Mutations in a nanobody designed against a Streptomyces HD domain-containing protein

Target sequence (possibly one domain of the protein): MDELTVDWAMHVAEAELHAALPRRWVHCMGVARRAAALGQISGENADLLVAAATLHDVGYAPRLATTGFHPLDGARFLRDEHGADERLVRLVANHVGSPLTGRPMEMFSYR

Starting nanobody (VHH, 113 residues): DVQLQASGGGSVQAGGSLRLSCVASQNLARIKLVGWYRQVPGSQRERVALIYRDFPIYAGSVEGRFTISRDNAKNSIYLQMNNLKPEDSAVYYCRASGSGAYWGQGTQVTVSS

This is the structural model for those sequences.
């Protein structure tokens, strides 16, 4: 995962959320800011976490909300439409209860 | 293609301040994600600060001390660096993300004890 992955994640999240769900967009950018501040993680893992934080609620986007369960809807979008890295897909699929989004750091400890 | 020219590096004592500037050759307003990275010899280039539209994010080691900004009218990206520490010594590179990644040539920052 590199700088291009964060750039891609921010453009994708903006495309799906900024106009339709502006409060959700701001929330995702706030979670991305917190993920970026985690200084103990290597550059590749840090970029993965920032990308996952940016995209974690993308499944709320109106055109993506097929099942109504946004972690699944978001993860399927990333895998099926973007061919995203499986680690990113899993982080988005399993983010409910994450300390960056609502619970202690259990999401980012799964490997 | 976007060409980026970084400047403002130099030598300062710990606790000092520097302001880095990066001038883009094209209309920076078309580019949503810009930022600063740094590299010490023998290490990978690391993210220092990014700004996407009006949302800055910072590495934890610099949060509260560094401020990224942009001035689209001047095609410029800035990094205000306060309370500098020896650990901040590195070559600093500006970056702009459009259809691909564009990098400045780097500017050296050296912080002595």
């Amino acid at each position: 995962m590199d700088e291009l992955t964060v750039d891609w994640a921010m453009h994708v999240a903006e495309a799906e959320l900024h106009a339709a769900l502006p409060r959700r967009w701001v929330h995702c950018m706030g979670v991305a800011r917190r993920a970026a501040a985690l200084g103990q993680i290597s550059g590749e893992n840090a970029d993965l976490l920032v990308a996952a934080a940016t995209l974690h609620d993308v499944g709320y986007a109106p055109r993506l909300a097929t099942t109504g369960f946004h972690p699944l809807d978001g993860a399927r979008f990333l895998r099926d439409e973007h061919g995203a890295d499986e680690r990113l897909v899993r982080l988005v699929a399993n983010h409910v209860g994450s300390p960056l989004t609502g619970r202690p750091m259990e999401m980012f400890s799964y490997r | 293609d976007v060409q980026l020219q970084a400047s403002g590096g130099g030598s300062v004592q710990a606790g000092g301040s520097l302001r880095l500037s990066c001038v883009a050759s094209q209309n920076l307003a078309r580019i949503k994600l810009v930022g600063w990275y740094r590299q010490v010899p023998g290490s990978q280039r690391e993210r220092v600060a990014l700004i996407y539209r009006d949302f800055p994010i910072y590495a934890g080691s610099v949060e509260g001390r560094f401020t990224i900004s942009r001035d689209n009218a001047k095609n410029s990206i800035y990094l205000q660096m306060n309370n500098l520490k020896p650990e901040d010594s590195a070559v600093y590179y500006c970056r702009a993300s459009g259809s691909g990644a564009y990098w400045g040539q780097g500017t050296q920052v050296t912080v002595s004890s």

The site is a mostly helical surface of the target. It combines acidic residues (E3, D7, E14, D47) and the basic R33 with nonpolar side chains such as M10, W25, V26, M29 and A36. The starting binder meets it with all three CDRs and part of its framework. Residues are numbered sequentially along each chain, not by an antibody scheme. Every structure and outcome described here is computed, and none is measured. Each variant is built on the best design so far and compared with it.

1. V34→L leaves predicted affinity about the same. Neither valine nor leucine makes steady contact with the target from this CDR1 position, so the extra carbon has no evident role at the interface. The starting design is retained.

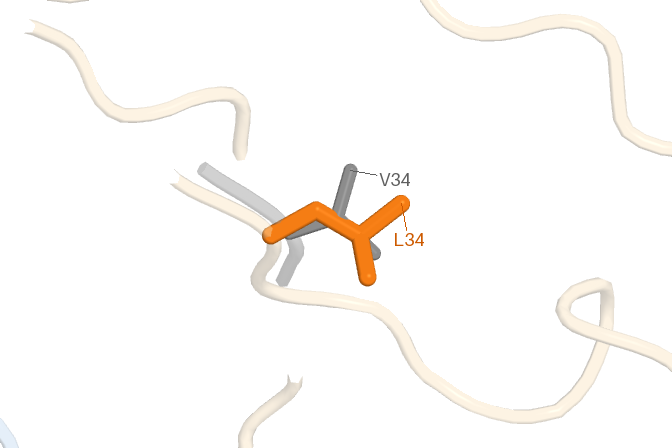
V34→L, with no target residue near enough to draw; in the close-ups, the old side chain is gray, the new one orange and target residues blue. Each close-up shows one of several predicted models, with close polar atoms joined by dashes; only those that persist from model to model count as bonds in the text.

2. F55→L/G98→S scores below the starting design and is dropped. In CDR2, F55 lies against target V26 and M29, whereas leucine reaches only M29. In CDR3, serine gives up the glycine's faint contact with target D7. Binder R53 also stops packing against target E14. Poorer coverage of the nonpolar patch is a plausible cause, but the two mutations are not separated.

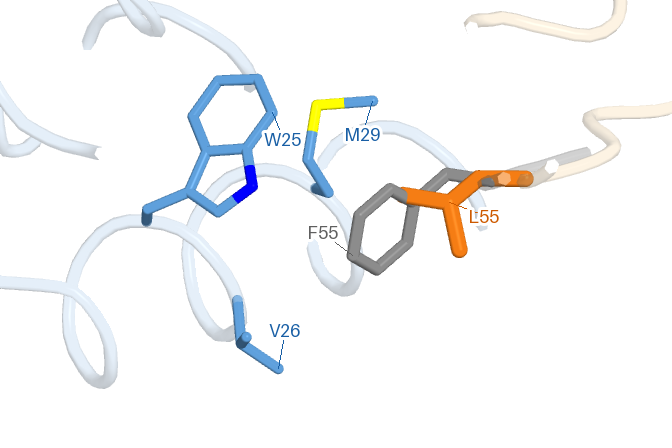
F55→L beside target W25, V26 and M29.

3. With P56→T/I57→S, predicted affinity is far lower, and the complex cannot be modelled with confidence. In the starting design, CDR2 residue P56 only grazes target R33, while I57 rests on R33 and A36. A small polar serine would be a poor substitute for that hydrophobic contact, though the threonine may also contribute. Neither is kept.

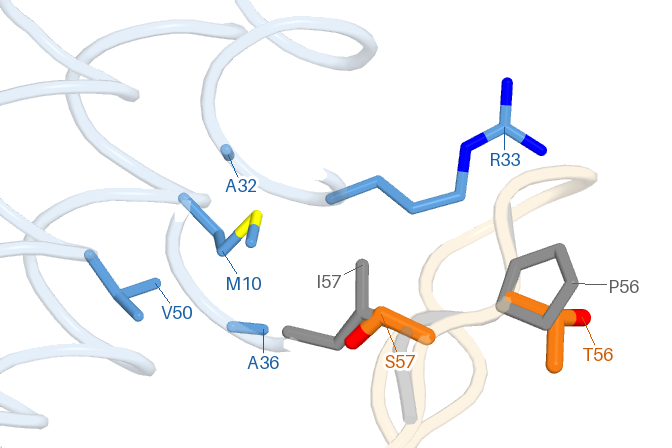
P56→T/I57→S with target M10, A32, R33, A36 and V50.

4. I31→L/A101→Q scores above the starting design and becomes the best design so far. CDR1 position 31 has no steady target contact with either side chain. In CDR3, A101 hardly reaches target L4, but the longer glutamine packs against it. Elsewhere, binder L50 gains contact with target M10 and binder Y52 a hydrogen bond to target H11, while binder R95 leaves target E3. The interface appears to settle slightly differently, and the gain belongs to the pair.

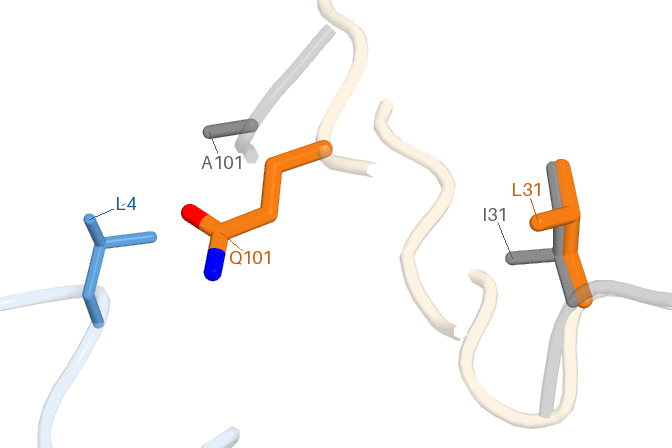
I31→L/A101→Q, shown with target L4.

5. R53→N/F55→H scores far below the best design so far and is discarded. In CDR2, R53 forms a salt bridge with target E14 and a hydrogen bond with H18, packing against both. The short, neutral asparagine offers only a hydrogen bond to E14. F55, which at this stage covers target W25, V26 and M29, gives way to a more polar ring that touches M29 alone. Binder Y52 also loses its hydrogen bond to target H11. Lost charge pairing and reduced hydrophobic burial could both matter.

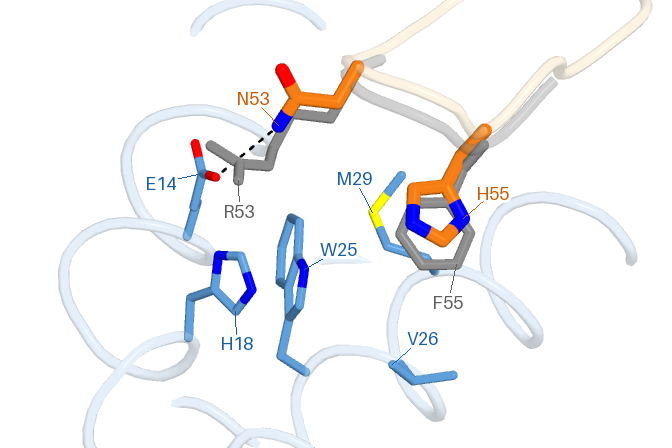
R53→N/F55→H with target E14, H18, W25, V26 and M29.

6. Predicted affinity is far lower for D54→I, which yields no reliable binding pose and is rejected. D54 has no steady contact with the target, so the contacts do not explain the result. The aspartate may help shape the CDR2 turn between R53 and F55, a role that a bulky, branched residue could fill poorly.

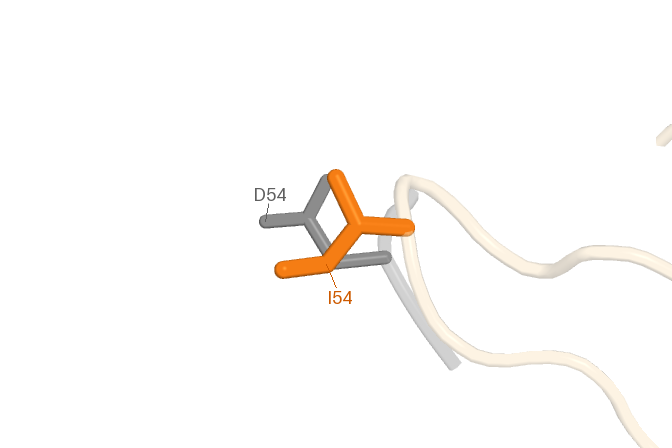
D54→I laid onto the earlier design's pose, with no target residue close enough to draw.

7. D54→E/I57→M scores far below the best design so far and is not kept. The model finds no dependable placement for this binder. Glutamate preserves the charge at position 54 but lengthens the side chain, and methionine replaces the branched isoleucine that sits on target R33 and A36. Both changes look conservative, and this variant cannot show which is responsible.

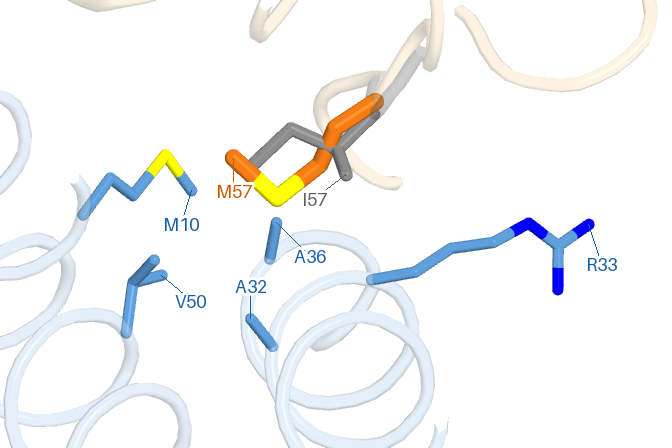
I57→M from this variant, laid onto the earlier design's pose, with target M10, A32, R33, A36 and V50.

8. For L33→M/F55→W, predicted affinity is far lower and the pose is uncertain, so the pair is set aside. In the best design so far, CDR1 residue L33 contacts target D7, and F55 covers target W25, V26 and M29. Tryptophan may be too large for that patch, or methionine may disturb the fit near D7.

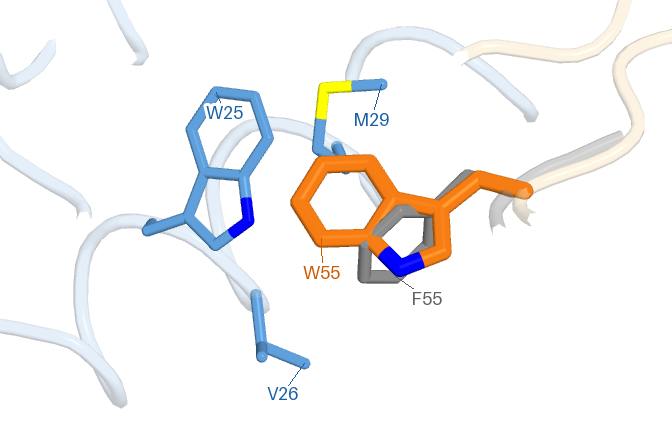
F55→W laid onto the earlier design's pose, with target W25, V26 and M29.

9. G98→H scores level with the best design so far and is not adopted. Glycine and histidine alike only brush target H11. This CDR3 position seems to have room for a ring but gains nothing from it.

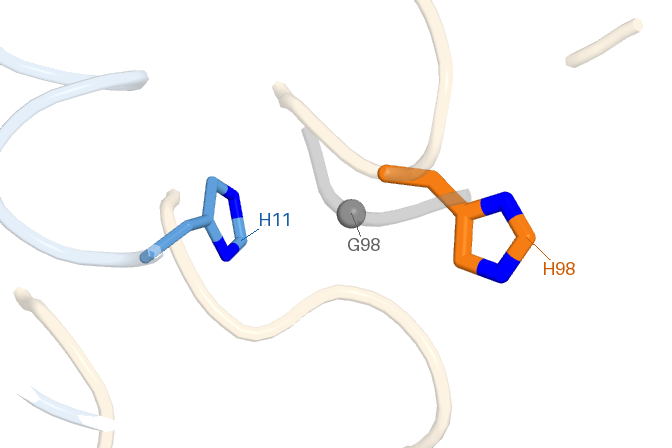
G98→H next to target H11.

10. P56→A gives higher predicted affinity and is carried forward. Alanine, like proline, makes only marginal contact with target R33, and the gains appear elsewhere: binder I57 now packs against target M10, R45 against target E3, and R95 against target L4. Removing the proline ring may let the CDR2 backbone relax and seat its neighbour more fully. The result also suggests that loss of proline alone does not account for variant 3.

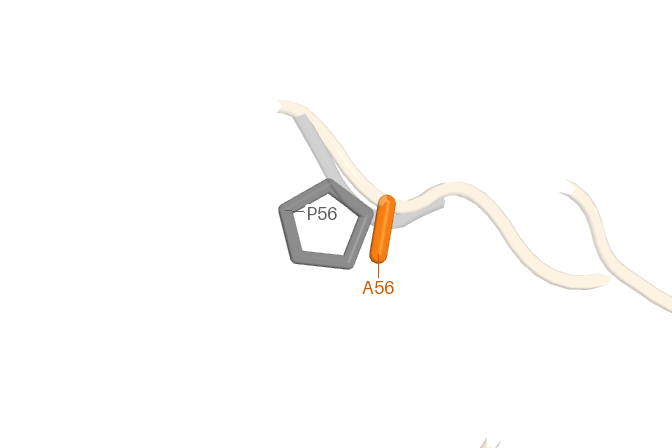
P56→A, with no target residue near enough to be drawn.

11. S97→Y scores far below the best design so far, with no trustworthy pose, and is dropped. From CDR3, the small serine hydrogen-bonds to target D7 and H11. Tyrosine also carries a hydroxyl, but at the far end of a large ring, so it probably cannot make the same bonds and may crowd the helix.

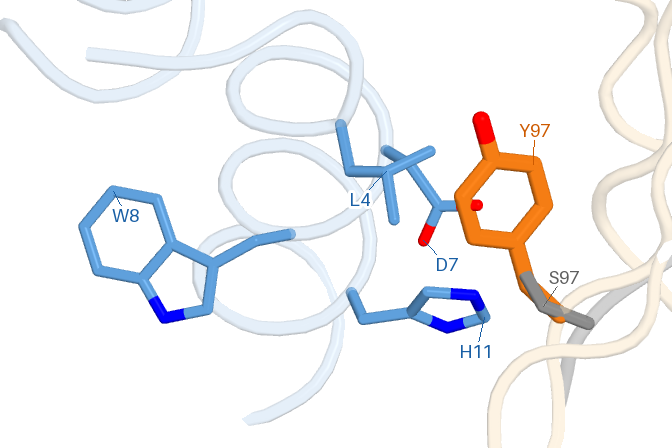
S97→Y laid onto the earlier design's pose, with target L4, D7, W8 and H11.

12. Predicted affinity is lower with R53→K, and arginine stays. Lysine keeps the salt bridge and packing with target E14 but loses the packing and hydrogen bond with H18. The binder also loses the contacts of R45 with target E3 and I57 with target M10, along with the hydrogen bond from S97 to target H11. Positive charge alone seems insufficient here, since arginine's broad guanidinium group can engage E14 and H18 together.

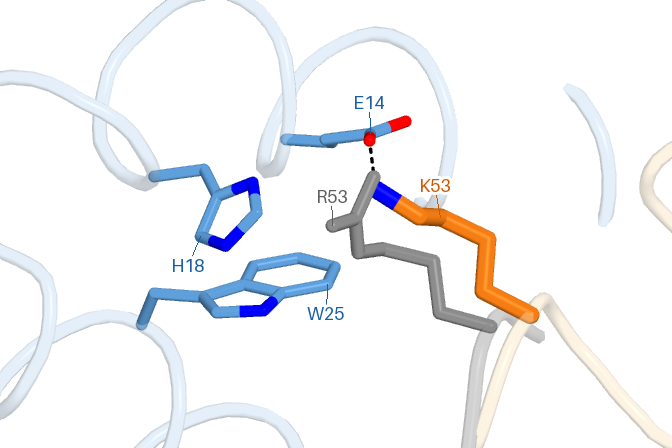
R53→K with target E14, H18 and W25.

13. R53→Y/S97→Y scores far below the best design so far and is rejected. Y53 packs against target E14 and hydrogen-bonds to it, but it forms no salt bridge and misses H18. Y97 bonds to target E3 and lies against E3 and D7, giving up the serine's bonds to D7 and H11. The surrounding interface shifts as well. Binder K32 moves its packing from target E14 to H11, and new contacts from binder L33 and Y58 accompany losses at R45 and R47. The rearrangement apparently does not make up for the polar contacts removed.

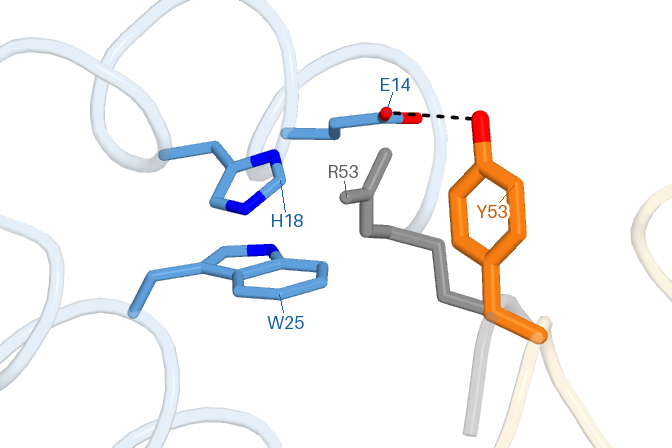
R53→Y from this variant, with target E14, H18 and W25.

14. I57→M on its own gives far lower predicted affinity and is not retained. Isoleucine packs against target M10, R33 and A36, whereas the methionine variant has no well-defined pose. Hydrophobicity is evidently not enough, and a longer, unbranched chain may fit the space badly. This mutation could account for variant 7, leaving the effect of D54→E unknown.

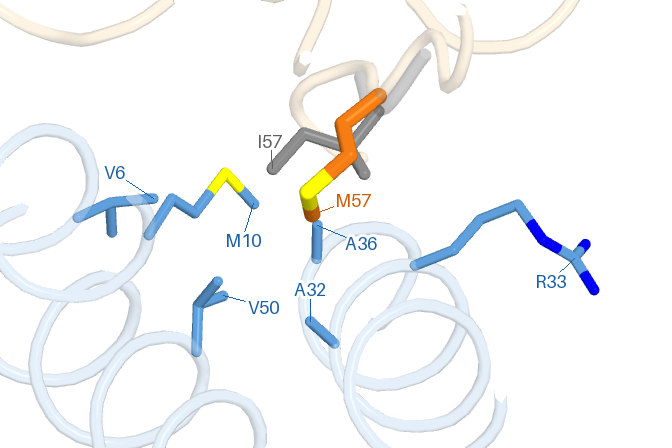
I57→M laid onto the earlier design's pose, with target V6, M10, A32, R33, A36 and V50.

15. Y52→D scores far below the best design so far, cannot be placed confidently on the target, and is discarded. In CDR2, Y52 lies against target M10, H11, E14, W25 and M29 and hydrogen-bonds to H11 and E14. Aspartate is much shorter and would bring a negative charge close to E14, where repulsion is a likely penalty.

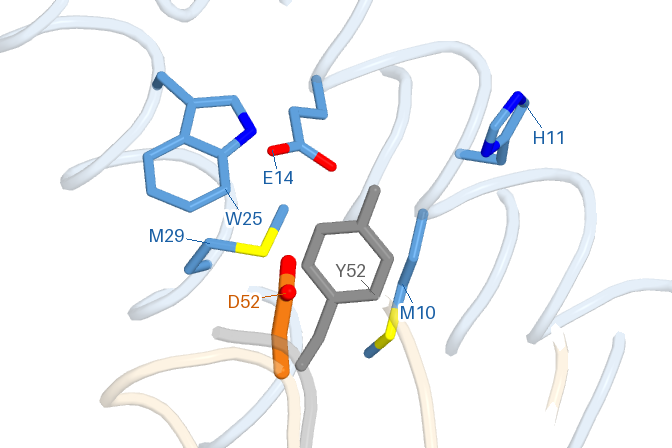
Y52→D with target M10, H11, E14, W25 and M29.

16. With Y52→H/S97→G, predicted affinity is far lower, and neither mutation is kept. Histidine retains contact with target M10 and W25 and a hydrogen bond to E14, but loses H11 and M29. Glycine has no hydroxyl, so the bonds from position 97 to target D7 and H11 disappear. Binder W103 shifts from target L4 to E3, R47 leaves target V6, and L33 picks up target M10. Both mutated positions release target H11, and their shares of the loss cannot be separated.

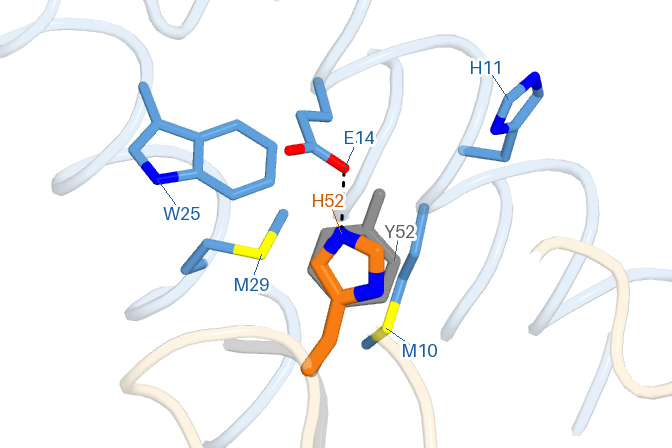
Y52→H from this variant, with target M10, H11, E14, W25 and M29.

17. I57→V scores below the best design so far, so isoleucine remains. Valine still touches target R33 but no longer reaches M10 or A36, and binder R45 loses contact with target E3. The penalty is milder than with methionine, which suggests that the branched shape suits the site and that isoleucine's additional carbon helps fill it.

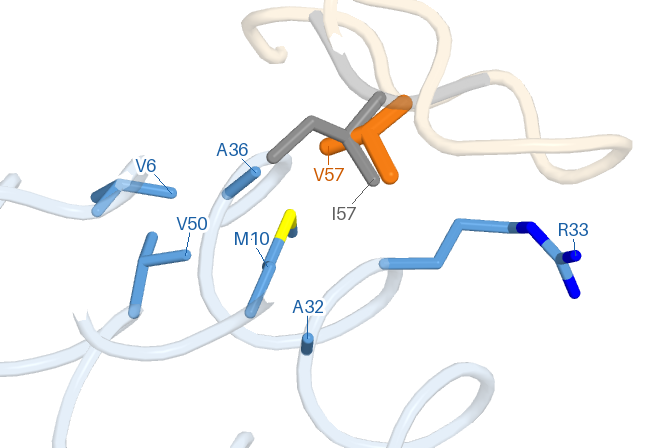
I57→V with target V6, M10, A32, R33, A36 and V50.

18. Predicted affinity is far lower for F55→L/G98→Q, which is dropped. As in variant 2, leucine keeps target M29 but loses V26. Glutamine, like glycine, scarcely contacts target H11. Binder Y37, Q101 and W103 gain contacts around target E3 and L4, while R45, R47 and I57 lose theirs with target E3, V6 and M10, respectively. The tolerance of histidine at position 98 points toward the leucine as the cause, although no variant tests it alone.

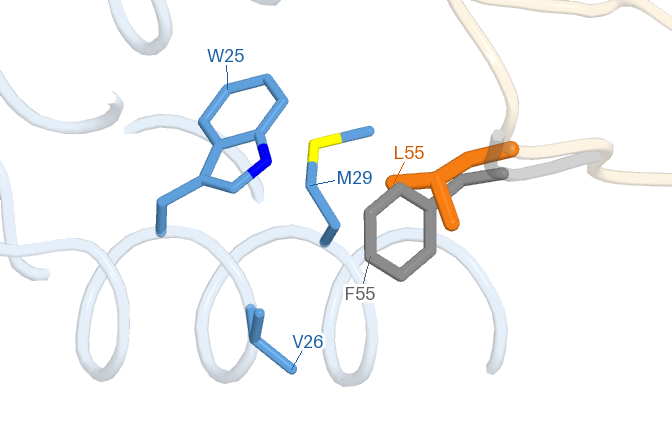
F55→L from this variant, with target W25, V26 and M29.

19. Y52→Q scores above the best design so far and replaces it. Glutamine gives up the tyrosine's contacts with target H11, W25 and M29 and its hydrogen bond to E14. It still packs against M10 and E14, and it adds a hydrogen bond to the M10 backbone. Binder L33 now lies against target M10 and H11, and R45 forms a salt bridge with target E3, while binder Y37 and I57 lose their packing on target E3 and A36, respectively. A slim, neutral amide may let CDR1 approach more closely without introducing aspartate's charge. Tyrosine's wider set of contacts does not make it the favored residue here.

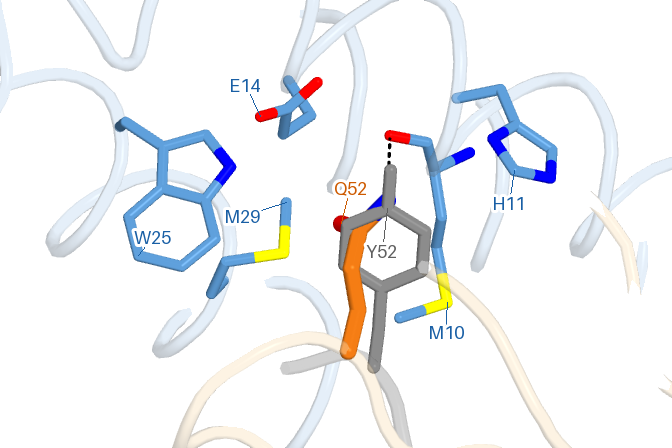
Y52→Q with target M10, H11, E14, W25 and M29.

The best design overall is variant 19, which carries I31→L/Y52→Q/P56→A/A101→Q. Its predicted affinity is far higher than that of the starting design, and its interface is modelled with confidence.

Final sequence: DVQLQASGGGSVQAGGSLRLSCVASQNLARLKLVGWYRQVPGSQRERVALIQRDFAIYAGSVEGRFTISRDNAKNSIYLQMNNLKPEDSAVYYCRASGSGQYWGQGTQVTVSS

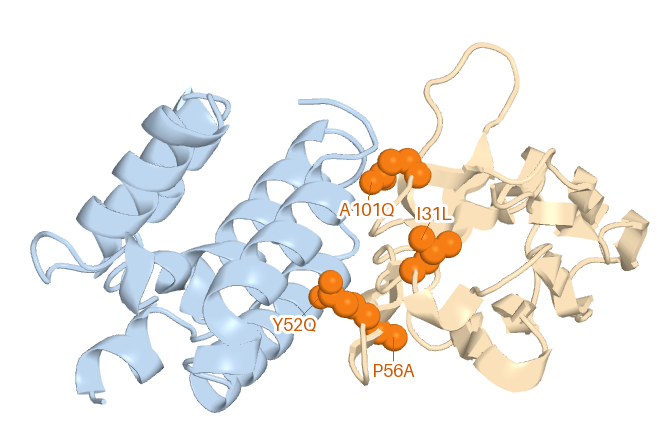
The whole final complex, with the target pale blue, the binder pale orange and the side chains that differ from the start as orange spheres.

For this target, the predictions favor a binder whose CDR2 matches the helical surface in both shape and charge. Position 52 does best with a neutral glutamine that bonds to the target M10 backbone, and position 53 with an arginine that spans target E14 and H18. Position 57 prefers isoleucine against target M10 and R33, with alanine rather than proline before it. Phenylalanine at 55 covers target W25, V26 and M29, and every variant replacing it scores lower, though always alongside a second mutation. In CDR3, the small hydroxyl-bearing S97 suits target D7 and H11. L31 and Q101 are favored as a pair.

Around this core, the final model places binder L33 and L50 against target M10, and Y37 and W103 against target L4. Binder K32, R45, R47 and R95 pair with target E14, E3, D47 and D7, respectively, and binder E63 pairs with target R33, although these salt bridges are not tested by mutation. The predictions argue against aspartate at 52, lysine at 53, methionine or valine at 57, and tyrosine at 97. They also disfavor isoleucine at 54, even though the aspartate there has no steady contact with the target.